Scientist: The target is a Corynebacterium 3'-5' exonuclease, or one domain of it: MDIETTGLDPHSDRIIEIAATRIVNGRVTESFHTLVNPAVRLSPFITDLTGLSDGLLATAPRFEEITDELTAFLHLDGSIPGDTTPAENLSPAQDSATDTLVGHNVQFDYAFLQSELIRAALATDQAYRPYTPRLLCTAEAARALIPREKVGRYRLDRLAELLNTAHKPRHRAQADVAATMDLVVELSKLPIEV

The starting binder is a nanobody: QVQLQESGGGLVQAGGSLRLSCAASGNISGIFLVGWYRQAPGKEREFVASILFNIRTNYADSVKGRFTISRDNAKNTVYLQMNSLKPEDTAVYYCAVLKFSGAGTSRVTKYWGQGTQVTVSS

The predicted pose of the binder on its target:
Amino acid sequence: MDIETTGLDPHSDRIIEIAATRIVNGRVTESFHTLVNPAVRLSPFITDLTGLSDGLLATAPRFEEITDELTAFLHLDGSIPGDTTPAENLSPAQDSATDTLVGHNVQFDYAFLQSELIRAALATDQAYRPYTPRLLCTAEAARALIPREKVGRYRLDRLAELLNTAHKPRHRAQADVAATMDLVVELSKLPIEV
Amino acid sequence: QVQLQESGGGLVQAGGSLRLSCAASGNISGIFLVGWYRQAPGKEREFVASILFNIRTNYADSVKGRFTISRDNAKNTVYLQMNSLKPEDTAVYYCAVLKFSGAGTSRVTKYWGQGTQVTVSS
């Protein structure tokens, strides 16, 4: 998953783009992409960084308008809210574990996603459904595999350049998801340093 | 903690075969990458093969077509089948894993096995 935002604070800033790809048994099974109308103006910095404009985002759905599609993609619609004790209700069958959310600095994306889902549930008087995936951060994976002196900073663009990923990040959610997927593969080929 | 135990090393003649095993025990939840590495005397440790989750395998060019990584999910064991062995394959072979810590944190930790000696005589 990757997002673009109006800023860095999940409590005061808003999501403006979401992209995610679901992979099951090594195969892409679903993709999700939307622009989001934040109902606020972008700073010139965010406009320059992403190439997104107030005019374009004004035609996009509000976050509360996409929650049904997003919750379906996250497999939250089939959840039983009172029965969220999955260890007792899970069979030992395939993939009984909670979904793994994979991303570069993925706690940032997760914090924004949580904040927007809570805000949307309150704004629409709908039941809030908790989203509690396991988190796999590709920046932390890179820290475990690559000495800092070789990369300087564990930014997605630096790692994509260093490892020559097929897709390059462009501060746009779909491109950055593609680059993150390539990064996971390239990291899996690296020697684990002692 | 995760404990890794390699086994199946030994002395073999060139052209022969060996199967290495890496058994994982302890808190193994969140292991997402399992790899085989080798270190010959006077050389740096080098990548041999890996399996990402249960689905994607990768091989070093020097072993491609001769070595096969596989996993037995029931035994939490990863194997390295080594065929058509050459004297250049002589090394200590190490199993290593990457583990993520789970929900609410993104920390990744690495664990190493103790190594098993493989010696290929001409």
């Amino acid at each position: 998953m990757d997002i673009e935002t109006t800023g860095l604070d999940p409590h005061s800033d808003r999501i403006i783009e979401i992209a995610a790809t679901r992979i099951v048994n090594g195969r892409v099974t679903e993709s999700f992409h939307t622009l989001v109308n934040p109902a606020v103006r972008l700073s010139p910095f965010i406009t320059d960084l992403t190439g997104l404009s107030d005019g374009l985002l004004a035609t996009a759905p509000r976050f509360e308008e996409i929650t049904d599609e997003l919750t379906a993609f996250l497999h939250l619609d089939g959840s039983i809210p009172g029965d969220t004790t999955p260890a007792e209700n899970l069979s030992p069958a395939q993939d009984s574990a909670t979904d793994t959310l994979v991303g570069h600095n993925v706690q940032f994306d997760y914090a924004f996603l949580q904040s927007e889902l809570i805000r949307a549930a309150l704004a629409t008087d709908q039941a809030y459904r908790p989203y509690t995936p396991r988190l796999l951060c590709t920046a932390e994976a890179a820290r475990a595999l690559i000495p800092r002196e070789k990369v300087g900073r564990y930014r997605l663009d630096r790692l994509a350049e260093l490892l020559n990923t097929a897709h390059k990040p462009r501060h746009r959610a779909q491109a950055d998801v593609a680059a993150t997927m390539d990064l996971v593969v390239e990291l899996s080929k690296l020697p684990i340093e002692v | 903690q995760v404990q890794l135990q390699e086994s199946g090393g030994g002395l073999v003649q060139a052209g022969g075969s060996l199967r290495l095993s890496c058994a994982a025990s302890g808190n193994i939840s969140g292991i997402f990458l399992v790899g085989w590495y080798r270190q010959a005397p006077g050389k740096e440790r080098e990548f041999v093969a890996s399996i990402l989750f249960n689905i994607r395998t990768n091989y070093a060019d020097s072993v491609k077509g001769r070595f096969t990584i596989s996993r037995d999910n029931a035994k939490n064991t990863v194997y390295l089948q080594m065929n058509s062995l050459k004297p250049e394959d002589t090394a200590v072979y190490y199993c290593a894993v990457l583990k993520f810590s789970g929900a609410g944190t993104s920390r990744v930790t690495k664990y190493w096995g103790q190594g098993t000696q493989v010696t290929v005589s001409s």

Numbering each chain sequentially, how does it sit?

Colleague: Binder Y37, A96, L98, K110 and W112 surround target I192, in the C-terminal tail. CDR2 meets the target helix carrying V184 and S188, while binder F32 and F100 lie against strand residue L136. Every structure and outcome here is computed, with no experimental backing.

Scientist: Binder S106 in CDR3 touches target Q107 and C137. Could S106->T boost predicted binding?

Colleague: Yes, it likely does, and this variant becomes the reference. Threonine keeps both contacts and adds target L135, plausibly through its extra methyl group.

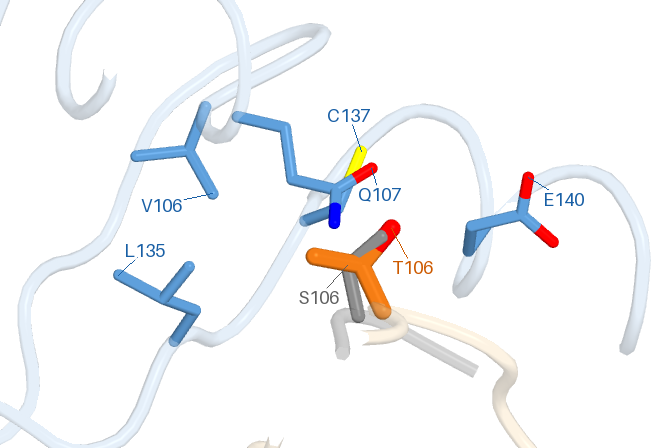
S106->T near target Q107, L135 and C137, with the old side chain gray, the new one orange and target residues blue. These views use one predicted model apiece and draw its polar contacts as dashes; only those that persist from model to model count as bonds in the text.

Scientist: Binder S29 in CDR1 hydrogen-bonds to target R134. Tell me what S29->G does to predicted affinity.

Colleague: Raises it, so we keep it. Glycine only grazes target A87, E88, L90 and D95. The serine's bond seems dispensable, though the contacts don't explain the gain.

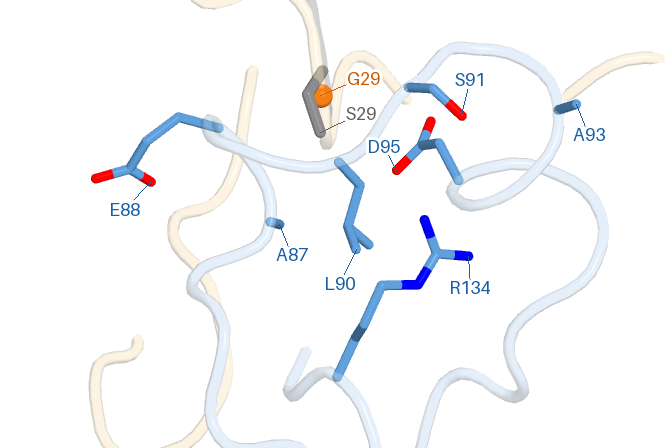
S29->G with target A87, E88, L90, D95 and R134.

Scientist: Next door, binder I28 brushes target E88 and P92. How does I28->T stack up against the reference?

Colleague: Ahead in predicted binding, and it carries forward. Threonine makes no lasting contact; a polar group may simply suit a position with little to bury.

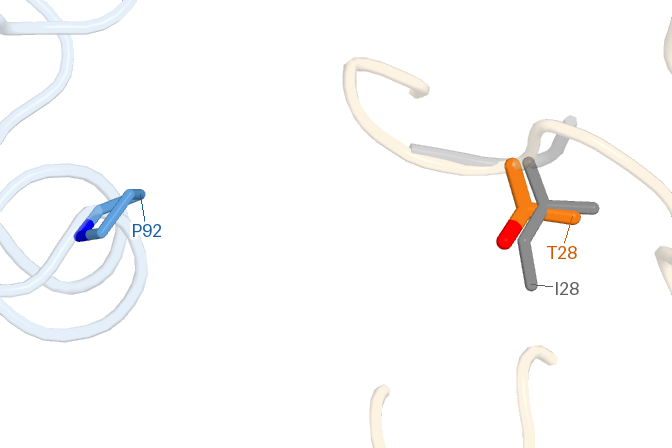
I28->T near target P92.

Scientist: In CDR3, binder S101 skims target L135, and binder R107 skims target E140. Do S101->G and R107->E together represent an improvement?

Colleague: No, predicted binding is neither better nor worse, so the reference stands. Both faint contacts persist despite the charge reversal.

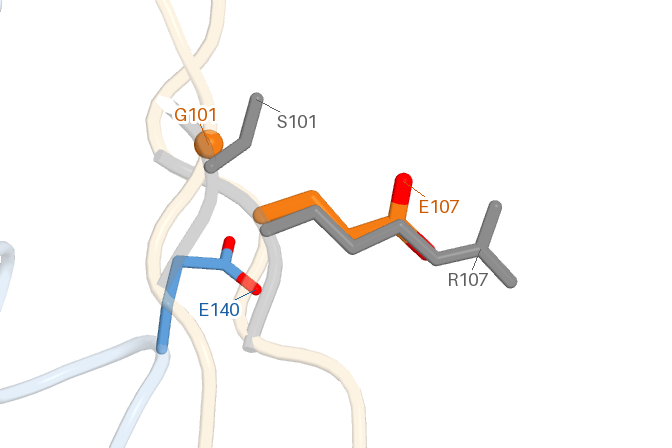
S101->G and R107->E, with target E140.

Scientist: Binder L33 in CDR1 rests against target S188. Could L33->M strengthen the modelled interaction?

Colleague: No, it likely weakens it greatly, and we keep leucine. The variant has no reliable placement on the target. Leucine's branched shape may fit where longer, floppier methionine cannot.

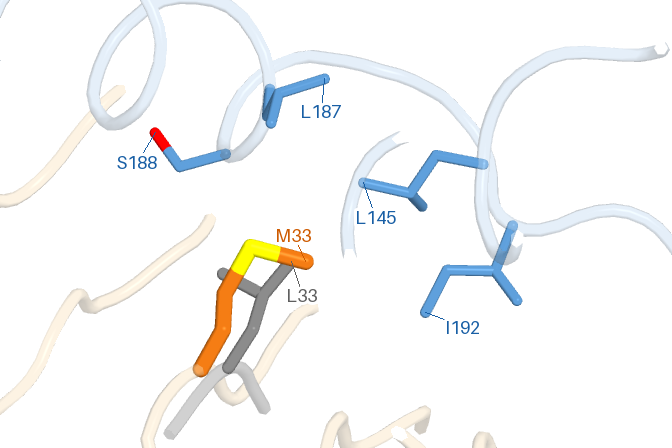
L33->M among target L145, L187, S188 and I192.

Scientist: Binder L52 in CDR2 covers target V184 and S188, and binder S101 grazes target L135. What do L52->P and S101->A do to affinity?

Colleague: They lower it sharply in the prediction, leaving no convincing binding arrangement, and are dropped. Proline could distort CDR2 and uncover the helix, but the two effects aren't separated.

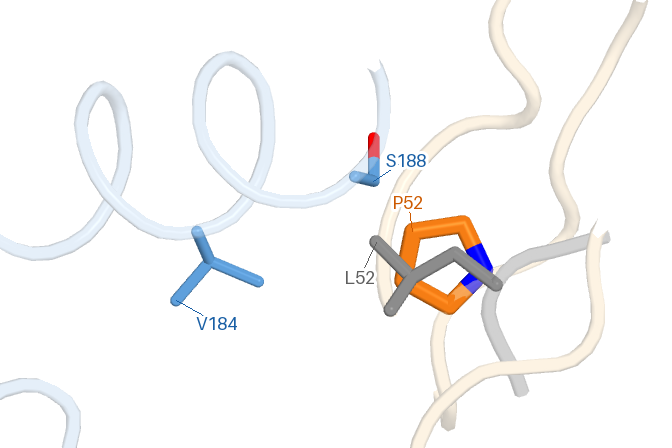
L52->P beside target V184 and S188.

Scientist: Binder A103 in CDR3 has no consistent target contact. How does A103->P compare?

Colleague: Behind the reference in predicted binding, so alanine stays. Proline makes no steady contact either; perhaps it restricts the loop's shape.

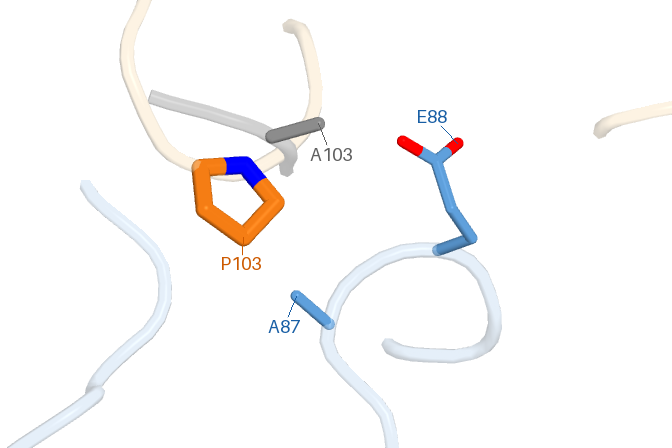
A103->P with target A87 and E88.

Scientist: Back to binder R107 and its light contact with target E140. Is R107->E alone an improvement?

Colleague: No, a large predicted regression, and it is discarded. The E140 contact fades, though binder N58 gains one with target K189. Repulsion between glutamates is plausible, but the earlier pair was level, so the glycine at binder position 101 may have let the loop compensate.

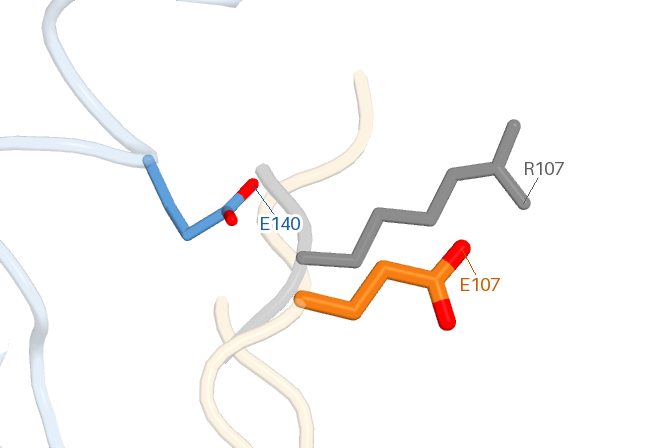
R107->E near target E140.

Scientist: Binder F32 in CDR1 touches target L136. Binder K110 in CDR3 lies along target I192 and hydrogen-bonds to the backbone of E193. Could F32->L with K110->L boost binding?

Colleague: No, predicted binding drops steeply, with no dependable pose, so neither is kept. Losing the aromatic ring, the lysine's interactions with the tail, or both could be responsible.

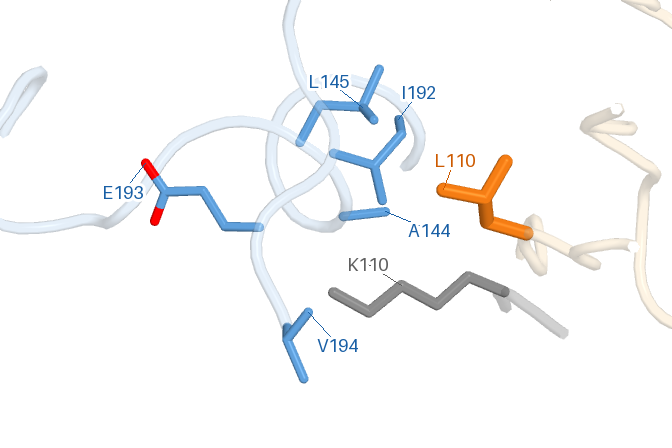
K110->L among target A144, L145, I192, E193 and V194.

Scientist: Binder K99 and T105, both in CDR3, lack steady contacts. Tell me what K99->N and T105->N do to predicted affinity.

Colleague: They raise it, giving a new reference. Binder N105 brushes target Q107, while N99 stays clear. Binder G29 gains a backbone hydrogen bond to target R134, and binder F32 reaches target A141. The loops may settle better, though neither substitution can be credited alone.

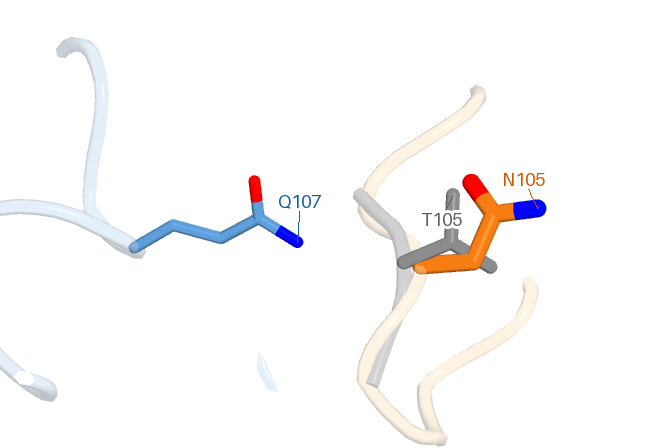
T105->N beside target Q107.

Scientist: Binder V108 in CDR3 sits against target helix residues E140, A141 and A144. Where does V108->H stand?

Colleague: Far behind in predicted binding, so valine stays. Histidine retains only A144. Binder L98 gains that contact too, but binder T106 loses target L135 and C137, and binder Y37 loses target P191. The larger, polar ring probably disrupts a close fit.

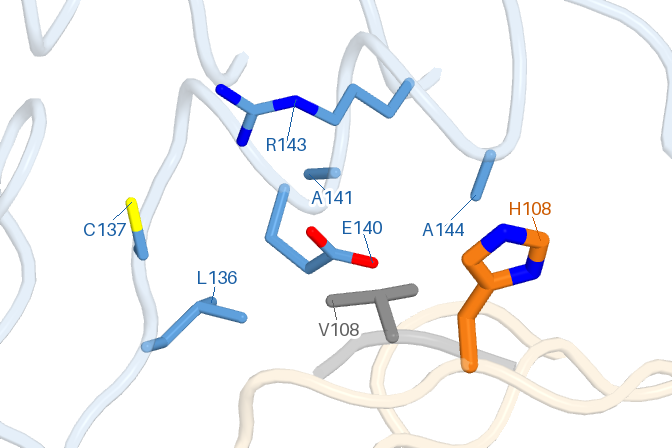
V108->H near target E140, A141 and A144.

Scientist: Binder S101 now has no steady contact, and binder G104 makes a backbone hydrogen bond to target Q107. Do S101->Y and G104->R improve things?

Colleague: No, predicted binding is about the same, and the reference is unchanged. Arginine preserves the Q107 bond, tyrosine adds a backbone bond to target R134, and binder R56 no longer sits near like-charged target K189. There seems to be room for bulk, without net benefit.

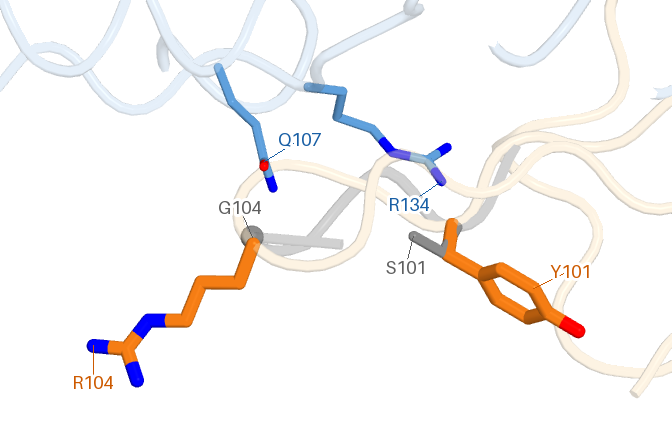
S101->Y and G104->R with target Q107 and R134.

Scientist: Binder F32 now touches both target L136 and A141. Could F32->I boost predicted binding?

Colleague: No, it likely reduces it severely, and we leave it out. No trustworthy complex emerges. This isolates position 32, suggesting that a smaller aliphatic side chain cannot replace the ring.

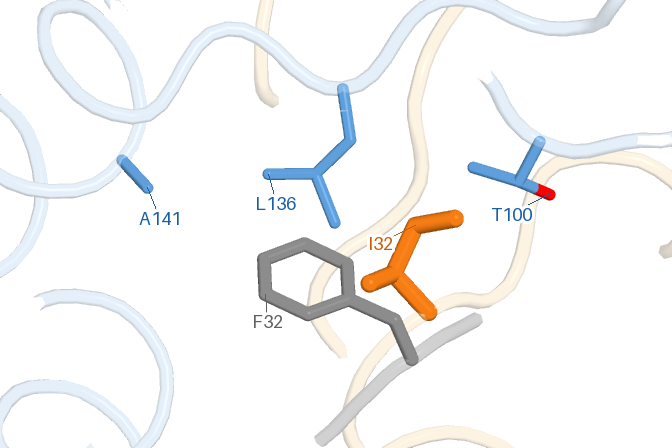
F32->I with target T100, L136 and A141.

Scientist: Binder G29 has that backbone bond to target R134. What does G29->K do to affinity?

Colleague: Leaves it about unchanged in the prediction, so glycine stays. Lysine loses the bond and only skims R134; its flexibility may keep the positive charges apart.

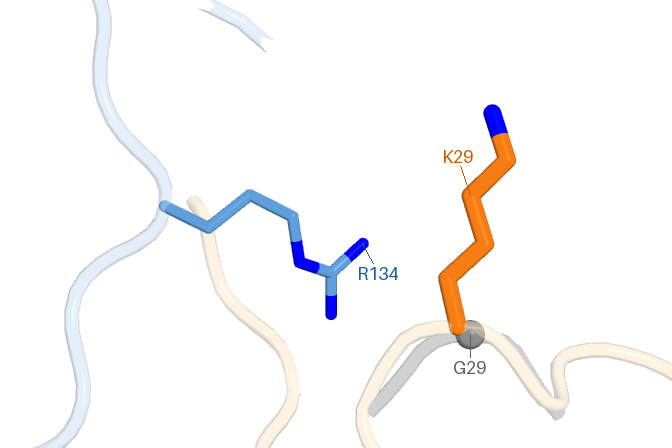
G29->K near target R134.

Scientist: Binder G30 in CDR1 lightly touches target R134, as binder S50 in CDR2 now does target S188. How do G30->N and S50->A stack up?

Colleague: Far behind in predicted binding, and both are set aside. Yet asparagine hydrogen-bonds to R134 and alanine still grazes S188. The contacts don't explain the loss or reveal which substitution causes it.

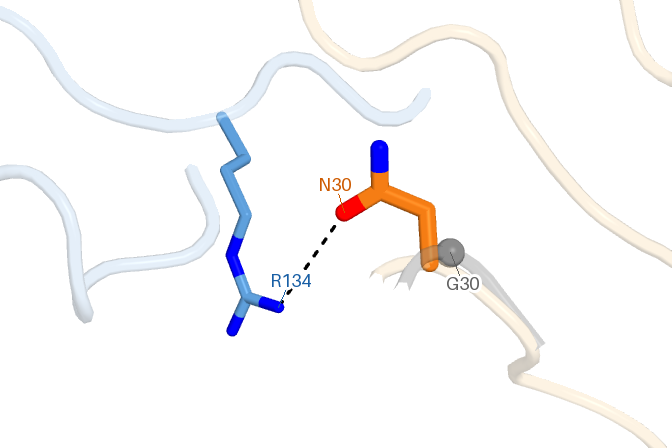
G30->N beside target R134.

Scientist: Take binder G29 again, bonded through its backbone to target R134. Does G29->F represent an improvement?

Colleague: No, predicted binding is level, so the reference holds. The ring lies against R134 in place of the bond, while binder R45 loses target V194. This position appears to tolerate very different side chains.

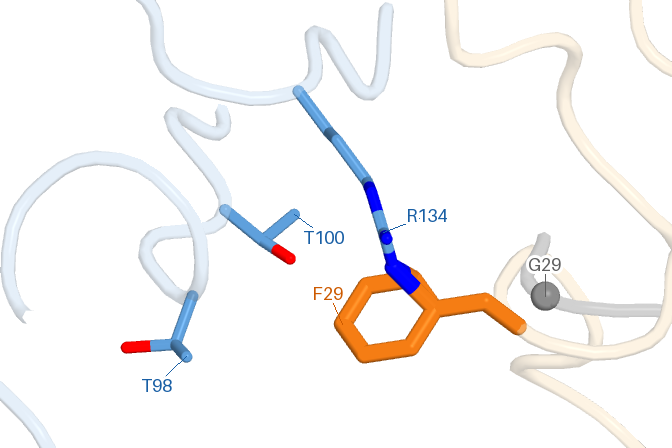
G29->F with target T98, T100 and R134.

Scientist: Binder F100 in CDR3 nestles against target T100, R134, L135 and L136. Could F100->W boost predicted binding?

Colleague: No, it likely cuts it greatly, so phenylalanine stays. Tryptophan keeps only target T100 and L136, and binder F53 loses its own L136 contact. The bigger ring probably fits these strands poorly.

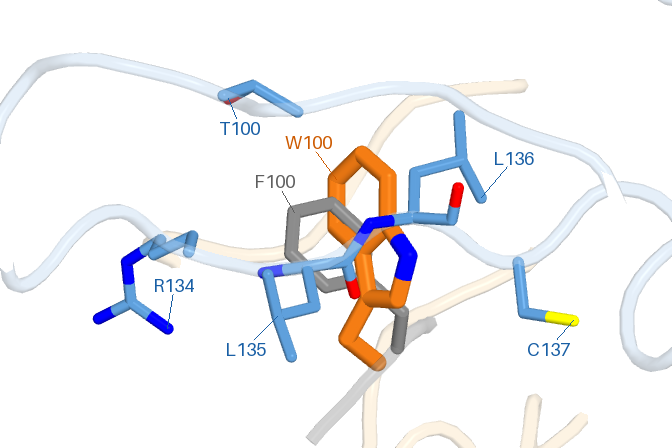
F100->W among target T100, R134, L135, L136 and C137.

Scientist: Which design is best overall?

Colleague: The one with I28->T, S29->G, K99->N, T105->N and S106->T. It has a confidently modelled interface and is predicted to bind far better than the start: QVQLQESGGGLVQAGGSLRLSCAASGNTGGIFLVGWYRQAPGKEREFVASILFNIRTNYADSVKGRFTISRDNAKNTVYLQMNSLKPEDTAVYYCAVLNFSGAGNTRVTKYWGQGTQVTVSS

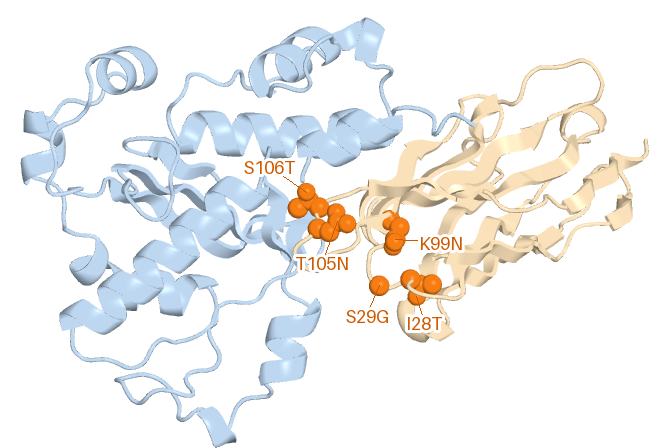
The whole final complex, with the target pale blue, the binder pale orange and side chains that differ from the start as orange spheres.

Scientist: So what does this target want from a binder?

Colleague: The predictions favor a closely fitted, largely hydrophobic surface. Around target L136, that means phenylalanine at binder positions 32 and 100. Against the helices, they favor compact valine at 108 and leucine at 33, with L52 also covering target V184 and S188. Threonine at 106 suits target L135 and C137. Binder Y37, A96, L98, K110 and W112 enclose target I192, with Y37, K110 and W112 also hydrogen-bonding to the tail's backbone, although none is tested alone.

At the edges, they favor threonine at binder position 28 and the asparagine pair at 99 and 105, while 29 accepts glycine, lysine or phenylalanine about equally. They disfavor reshaping the close-fitting side chains at 32, 33, 100 and 108, proline at 103 and possibly 52, and glutamate at 107 on its own. An extra hydrogen bond to target R134 is no guarantee of better predicted binding.